Designing a helical minibinder for an Aha1-like domain

How can a helix fill a long, greasy groove while satisfying the charged and polar groups along its rim? That is the problem posed by our target, the Activator of Hsp90 ATPase homologue 1/2-like C-terminal domain-containing protein.

Target sequence: MANPSNNKRIDSASRVIMASPQTIYQSFINPEALVSWLPPKGMAGHIDMFDPREGGAYRVTLTYEMNHSNSGKTSENTDVAQGKFLELVPDKRIVQSVTFDSEDPEFSGEMTQKWFLETISEGTKVTIVCENVPEGIRKEDHDAGLMSTLENLAIFTE

The binder has 66 residues in two helices, the first making most of the contacts.

Starting sequence: SNAAALIFIYLIFLQMLAMRRRRYEKKVKERAKKGDVDEKEIEKEIKELEEMMENAMEWMRELAKQ

Computed backbone of the complex, before any changes:
């Protein structure tokens, strides 16, 4: 167990999704999405690596194409996250490490992101637990992002 | 079905946007501390970051409909 004296931050959210655990699990490991990924407006995204197997690495880059004074330097307008798939238990659990590339201590450390798929009578209860969340990620922003992620997962799979 | 494989990447992108928002807030506070505050420029940059976060959420909803 994590040592409470370290004050490691844990953020979580859950939602019952009206789909089988098998359908939901497949949404994490299907490689076909990597071929034609299109980023949101005002951003350019790149999936540098995606190897969805235990020990496999992933790396994603987000570049902000803002029409303002911060133009011209890719490194200043670029965020990178990377990690590994630590556990892949079919239809039950996905565990990944996440490291955000930053010199600011508020964003340092290795976050653990866990997805639990639990069969219940109404469907599948999906729980996301993020451990060792960087202090620089505001809780309100992260909570909204976790819920948005679960809502979109439901739309994809239901 | 291909859109569904993006779900953890989508979450990571939202996490990176939240980090960028925090970095920008720190820059604004630092500039205000120095008395170097152009309120219109700051409002514009904050609005742009907020629009990027909303665009990411809307983009994912549109993919989910496909």
């Amino acid at each position: 167990m994590a040592n409470p004296s370290n004050n490691k931050r844990i953020d979580s959210a859950s939602r019952v999704i009206m789909a089988s655990p098998q359908t939901i699990y497949q949404s994490f490991i299907n490689p076909e999405a990597l071929v034609s990924w299109l980023p949101p407006k005002g951003m350019a995204g790149h999936i540098d690596m995606f190897d969805p197997r235990e020990g496999g690495a992933y790396r994603v880059t987000l570049t902000y194409e803002m029409n303002h004074s911060n133009s011209g330097k890719t490194s200043e307008n670029t965020d990178v996250a990377q990690g590994k798939f630590l556990e892949l238990v079919p239809d039950k659990r996905i565990v990944q490490s996440v490291t955000f590339d930053s010199e600011d201590p508020e964003f340092s450390g290795e976050m653990t992101q866990k997805w639990f798929l639990e069969t219940i009578s109404e469907g599948t209860k999906v729980t996301i637990v993020c451990e060792n969340v960087p202090e620089g990620i505001r809780k309100e922003d992260h909570d909204a992002g976790l819920m948005s992620t679960l809502e979109n997962l439901a739309i994809f799979t239901e | 079905s291909n859109a569904a494989a993006l779900i953890f990447i989508y979450l990571i992108f939202l996490q990176m946007l939240a980090m960028r928002r925090r970095r920008y807030e720190k820059k604004v506070k630092e500039r205000a501390k120095k008395g170097d505050v152009d309120e219109k420029e700051i409002e514009k940059e904050i609005k742009e970051l907020e629009e990027m976060m909303e665009n990411a959420m809307e983009w994912m909803r549109e993919l989910a409909k496909q």

However plausible, the structures and binding effects here are computed, not measured. Each design is made from the template, the best design so far, and compared with it. Edits and numbered positions belong to the binder; three-letter names such as Tyr58 belong to the target unless stated otherwise.

What happens if we change isoleucine 12 to leucine?

Prediction: The design ranks about the same, and the template stays. Isoleucine touches Tyr58, while leucine also reaches Val60, Ala81 and Val98 on the target's strands. Touching more neighbors need not mean a better fit.

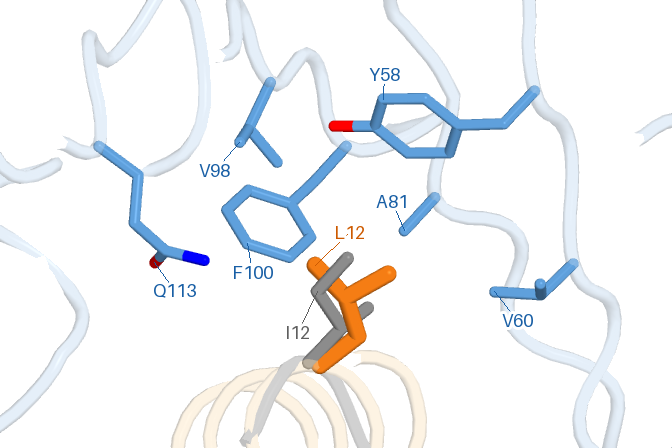
Isoleucine 12 to leucine near Tyr58, Val60 and Val98, with the old side chain gray, the new one orange and target residues blue. Here and below, any dashes link polar atoms that lie close in one sampled model; some don't hold up in repeat predictions, and the text doesn't count them.

What about leucine 17 to isoleucine, arginine 20 to alanine, arginine 22 to tyrosine and tryptophan 59 to valine?

Prediction: Binding is computed to be little changed, so the template stands. The arginines' salt bridges to Asp79 and Glu106 disappear, position 17 loses Tyr64, and position 59 keeps only Trp37 of its loop contacts. New hydrogen bonds elsewhere, to Tyr64 and His68, may compensate.

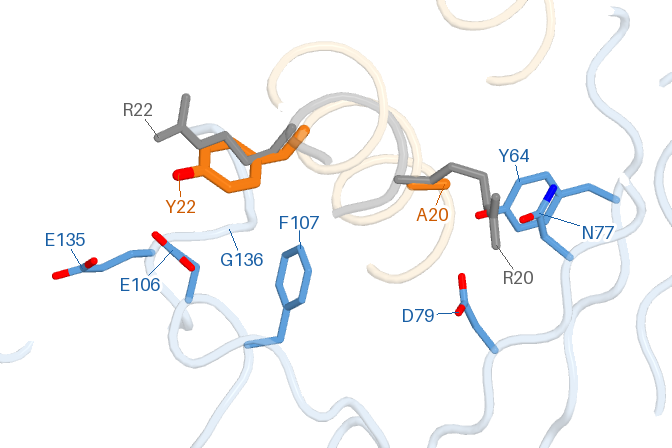
Arginine 20 to alanine and arginine 22 to tyrosine, near Tyr64, Asp79 and Glu106.

How does the binder respond to phenylalanine 8 to methionine, alanine 18 to serine, glutamate 45 to glutamine and leucine 49 to isoleucine?

Prediction: It ranks higher and becomes the template. Flexible methionine exchanges Phe50, Tyr58 and Gln96 for Phe28 and Ile94, keeping Phe85 and Trp115. Where alanine only rests against Asp141, serine hydrogen bonds to it and to the Arg138 backbone. Position 49 picks up Tyr64, while 45 remains peripheral. No single edit can take the credit.

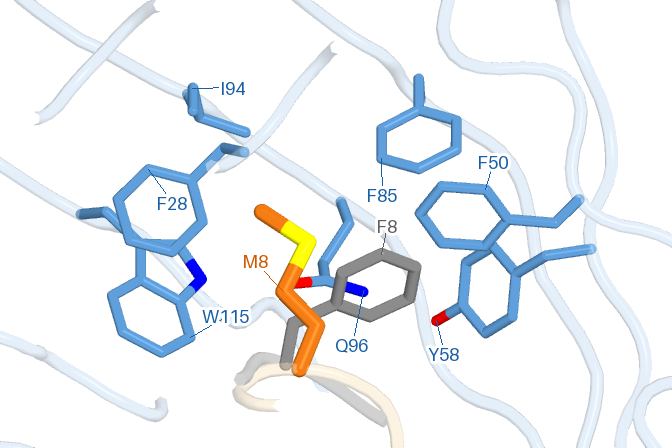
Phenylalanine 8 to methionine among Phe28, Phe85, Ile94 and Trp115.

What follows from alanine 4 to methionine, isoleucine 9 to valine, serine 18 to proline and arginine 23 to phenylalanine?

Prediction: The set is predicted to weaken binding and is dropped. Methionine reaches Phe28 and Leu153, but valine loses Phe50, position 18 loses its hydrogen bonds, and position 23 gives up its Asp79 salt bridge. Proline, lacking an amide hydrogen, may also disturb the helix.

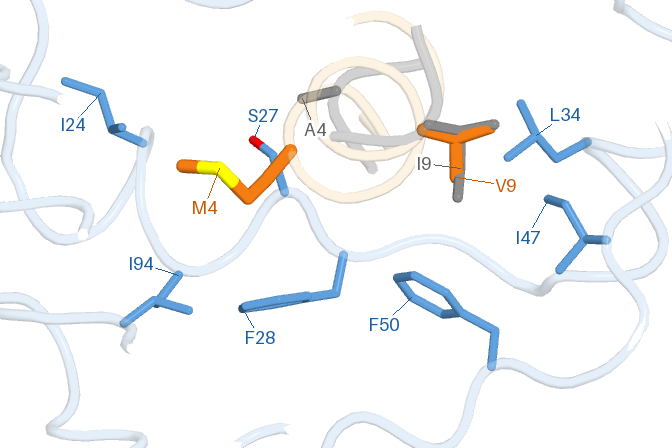
Alanine 4 to methionine and isoleucine 9 to valine, near Phe28, Ile47 and Phe50.

What if we pair alanine 4 to leucine with arginine 61 to tyrosine?

Prediction: The ranking hardly moves, and neither edit is kept. Leucine touches Ser27 and Phe156, just as alanine does. Tyrosine rests on Ile155, where arginine only grazes the same target helix.

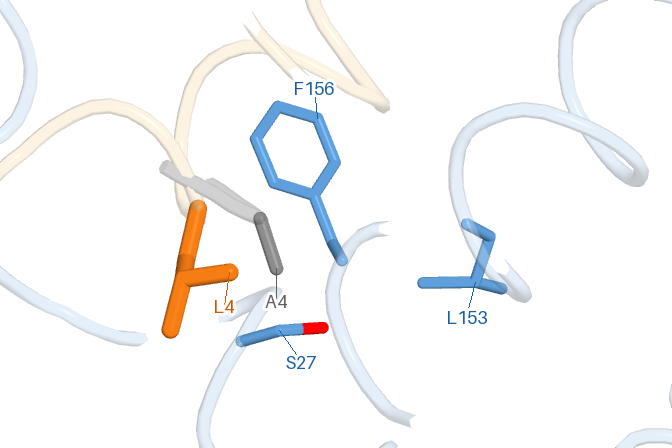
Alanine 4 to leucine beside Ser27, Leu153 and Phe156.

And isoleucine 7 to serine with methionine 8 to phenylalanine?

Prediction: The pair is computed to be roughly neutral, leaving the template in place. Serine largely lets go of Asn152, Leu153 and Phe156. Phenylalanine retains Phe28 but trades Phe85, Ile94 and Trp115 for other strand residues. New backbone hydrogen bonding between position 4 and Ser27 may offset any losses.

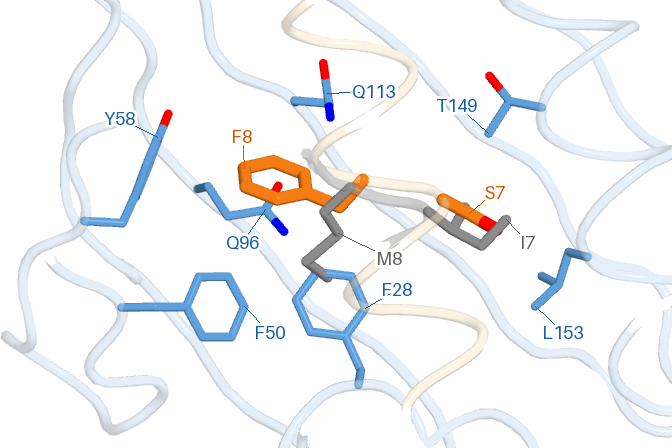
Isoleucine 7 to serine and methionine 8 to phenylalanine, near Phe28, Phe50 and Leu153.

Where do alanine 5 to leucine, leucine 17 to valine, arginine 21 to tyrosine and arginine 23 to leucine take us?

Prediction: This design is less likely to bind, by the model, and is set aside. Position 5 gains Leu34 and position 17 loses Leu62. Salt bridges to Asp141 and Asp79 vanish, as do the hydrogen bonds of binder Ser18, suggesting that the acidic rim needs polar partners.

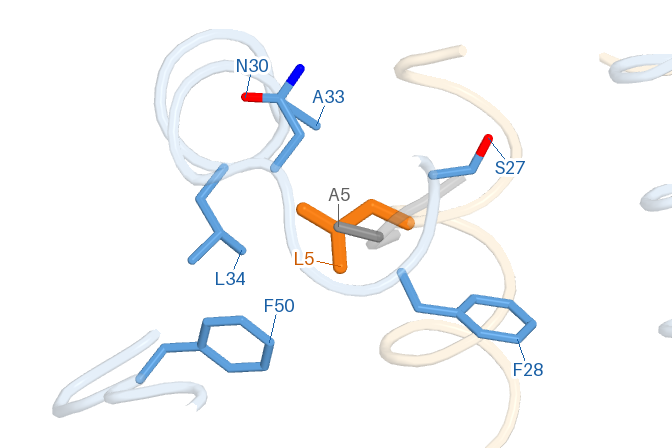
Alanine 5 to leucine near Ser27, Leu34 and Phe50.

What should we expect from alanine 4 to leucine with asparagine 55 to aspartate?

Prediction: The pair is predicted to boost binding and enters the template. Position 4 leaves Phe156 and settles among Ile24, Phe28, Trp115 and Leu153, its backbone hydrogen bonding to Ser27. Position 55 only brushes Lys41 before and after, though the charges are now complementary. Burying leucine plausibly helps, but the same edit sits differently in the earlier, neutral design, so leucine alone guarantees nothing.

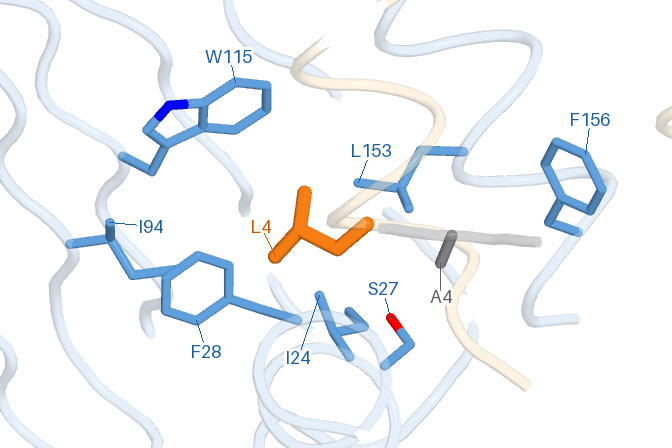
Alanine 4 to leucine among Ile24, Phe28, Trp115 and Leu153.

How do methionine 8 to arginine and glutamine 15 to asparagine fare?

Prediction: The design ranks about level, and the template holds. Arginine keeps only Phe28 and Phe50 of methionine's partners, and the shorter asparagine loses hydrogen bonds to Gln113 and His142. The contacts do not explain this tolerance.

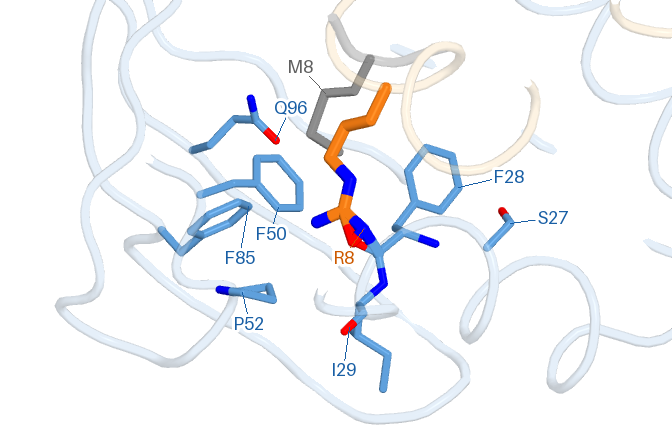
Methionine 8 to arginine near Phe28, Phe50 and Phe85.

What comes of leucine 4 to alanine, methionine 8 to phenylalanine, phenylalanine 13 to isoleucine and serine 18 to alanine?

Prediction: The combination is computed to be unfavorable and is discarded. Position 4 withdraws from its pocket, 8 loses Phe28, Ile94 and Trp115, 13 loses Gly45 and Val60, and 18 forfeits its hydrogen bonds. Any of these could contribute.

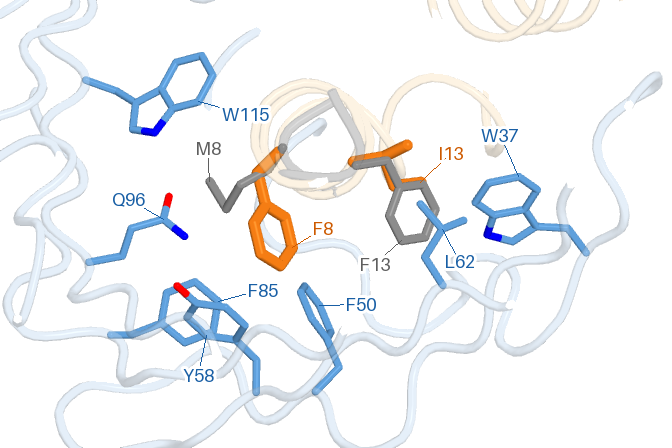
Methionine 8 to phenylalanine and phenylalanine 13 to isoleucine, near Trp37, Tyr58 and Leu62.

What does glutamine 15 to methionine do alone?

Prediction: Modelled binding stays about the same, and glutamine remains. Methionine gives up hydrogen bonds to Gln113 and His142 but preserves the packing and adds Met111. Since asparagine is tolerated too, those bonds appear dispensable.

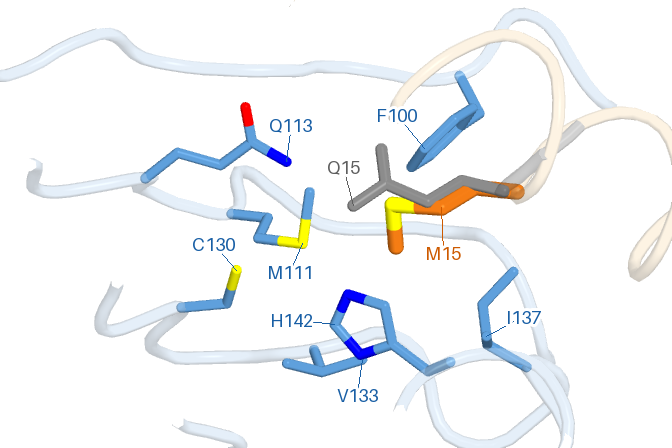
Glutamine 15 to methionine near Met111, Gln113 and His142.

What about leucine 14 to alanine, arginine 22 to tyrosine, methionine 53 to glutamine and alanine 64 to serine?

Prediction: These edits are predicted to diminish binding and are not kept. Position 14 retreats from Gly145, 22 loses its Glu106 salt bridge, and 64 loses Phe156. A hydrogen bond to Asp141, replacing packing at position 53, apparently cannot compensate.

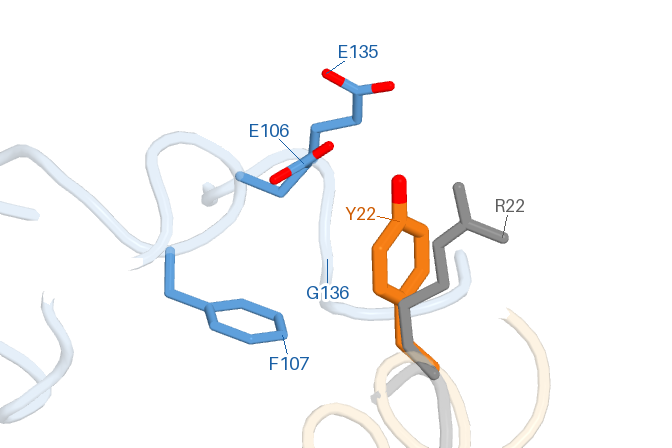
Arginine 22 to tyrosine beside Glu106, Phe107 and Gly136.

How would you judge serine 18 to glutamine with methionine 60 to histidine?

Prediction: The design ranks lower, so the template stays. The longer glutamine bonds to the Asp141 backbone in place of serine's bonds to that side chain and the Arg138 backbone. Histidine adds Ile155 and a hydrogen bond to Asn152. Poorer geometry at 18 may be responsible, though histidine could contribute.

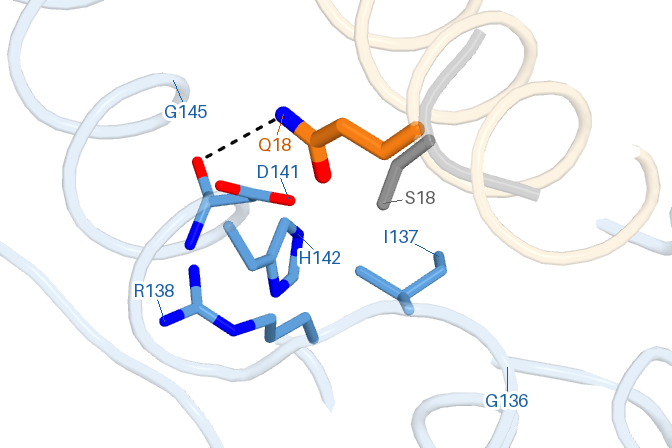
Serine 18 to glutamine near Ile137, Arg138 and Asp141.

What if we combine leucine 4 to glutamine, isoleucine 7 to serine, methionine 16 to histidine and alanine 64 to tryptophan?

Prediction: By the model, this design is less likely to bind, and we leave it. Glutamine abandons the pocket for Phe156, serine makes only glancing contact, histidine loses Leu62 and Ala81 while bonding to the Val80 backbone, and tryptophan loses Asn152. Reduced hydrophobic burial is a likely cause.

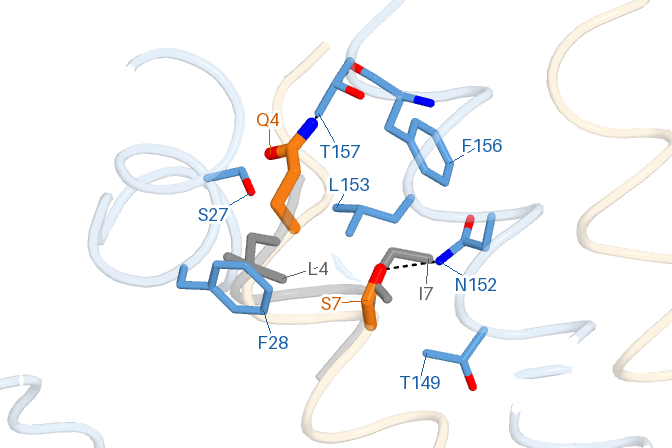
Leucine 4 to glutamine and isoleucine 7 to serine, near Phe28, Leu153 and Phe156.

And leucine 4 to threonine with arginine 21 to asparagine?

Prediction: The pair is predicted to weaken binding and is dropped. Threonine retains only Phe28 from leucine's pocket. Asparagine removes a positive charge close to Arg138, but also the salt bridge to Asp141. Both replacements may simply be too short.

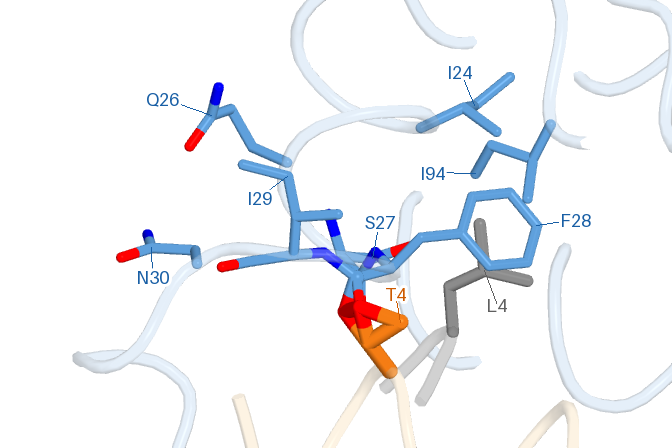
Leucine 4 to threonine near Ile24, Ser27 and Phe28.

What happens with isoleucine 7 to asparagine alone?

Prediction: The edit is computed to be favorable and joins the template. Asparagine keeps Thr149 but releases Asn152, Leu153 and Phe156, while binder Ala56 gains Trp37. The gain belongs to this edit, yet the contacts offer no clear reason for it.

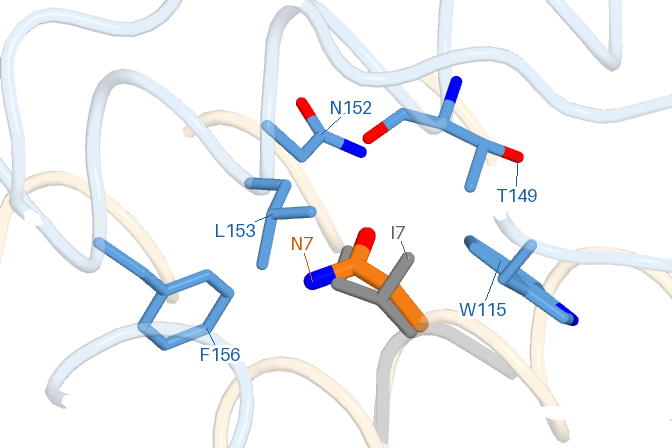
Isoleucine 7 to asparagine near Thr149, Asn152 and Phe156.

What does removing a hydroxyl, tyrosine 10 to phenylalanine, do?

Prediction: The ranking is about the same, and tyrosine stays. Its hydrogen bond to Ser148 and packing against Trp37, Ser148 and Thr149 disappear, and phenylalanine finds no lasting partner. Those contacts seem to contribute little on balance.

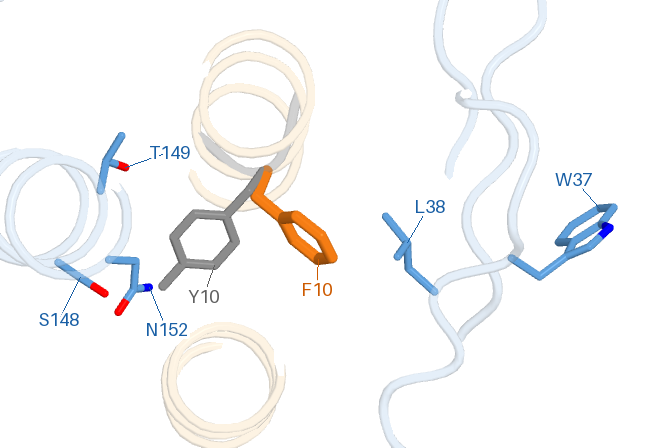
Tyrosine 10 to phenylalanine near Trp37, Ser148 and Thr149.

The best design overall is thus the template carrying binder residues Leu4, Asn7, Met8, Ser18, Gln45, Ile49 and Asp55. It ranks far higher than the start, with a confidently predicted interface.

Final sequence: SNALALNMIYLIFLQMLSMRRRRYEKKVKERAKKGDVDEKEIEKQIKEIEEMMEDAMEWMRELAKQ

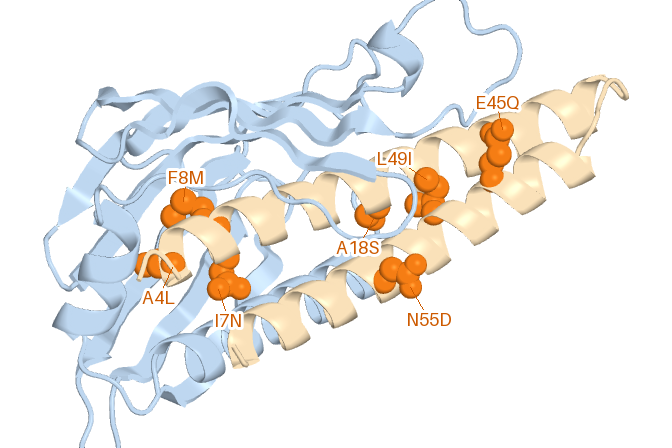
The whole final complex, with the target pale blue, the binder pale orange and side chains that differ from the start as orange spheres.

So what does this target want? The predictions favor a hydrophobic face on the first helix: leucine at 4 reaching toward Phe28 and Trp115, methionine at 8, though that position tolerates alternatives, and nonpolar side chains at 9, 12, 13 and 16 along the strands. Position 7 does better with asparagine than isoleucine, and the hydrogen bonds at 10 and 15 appear optional.

At the rim, the predictions favor a small hydrogen-bonding serine at 18, with arginines at 21 and 23 facing Asp141 and Asp79. They argue against small or polar residues at 4, proline or a longer side chain at 18, and stripping Asp141 of its partners, although all of these warnings rest on edits made in combination.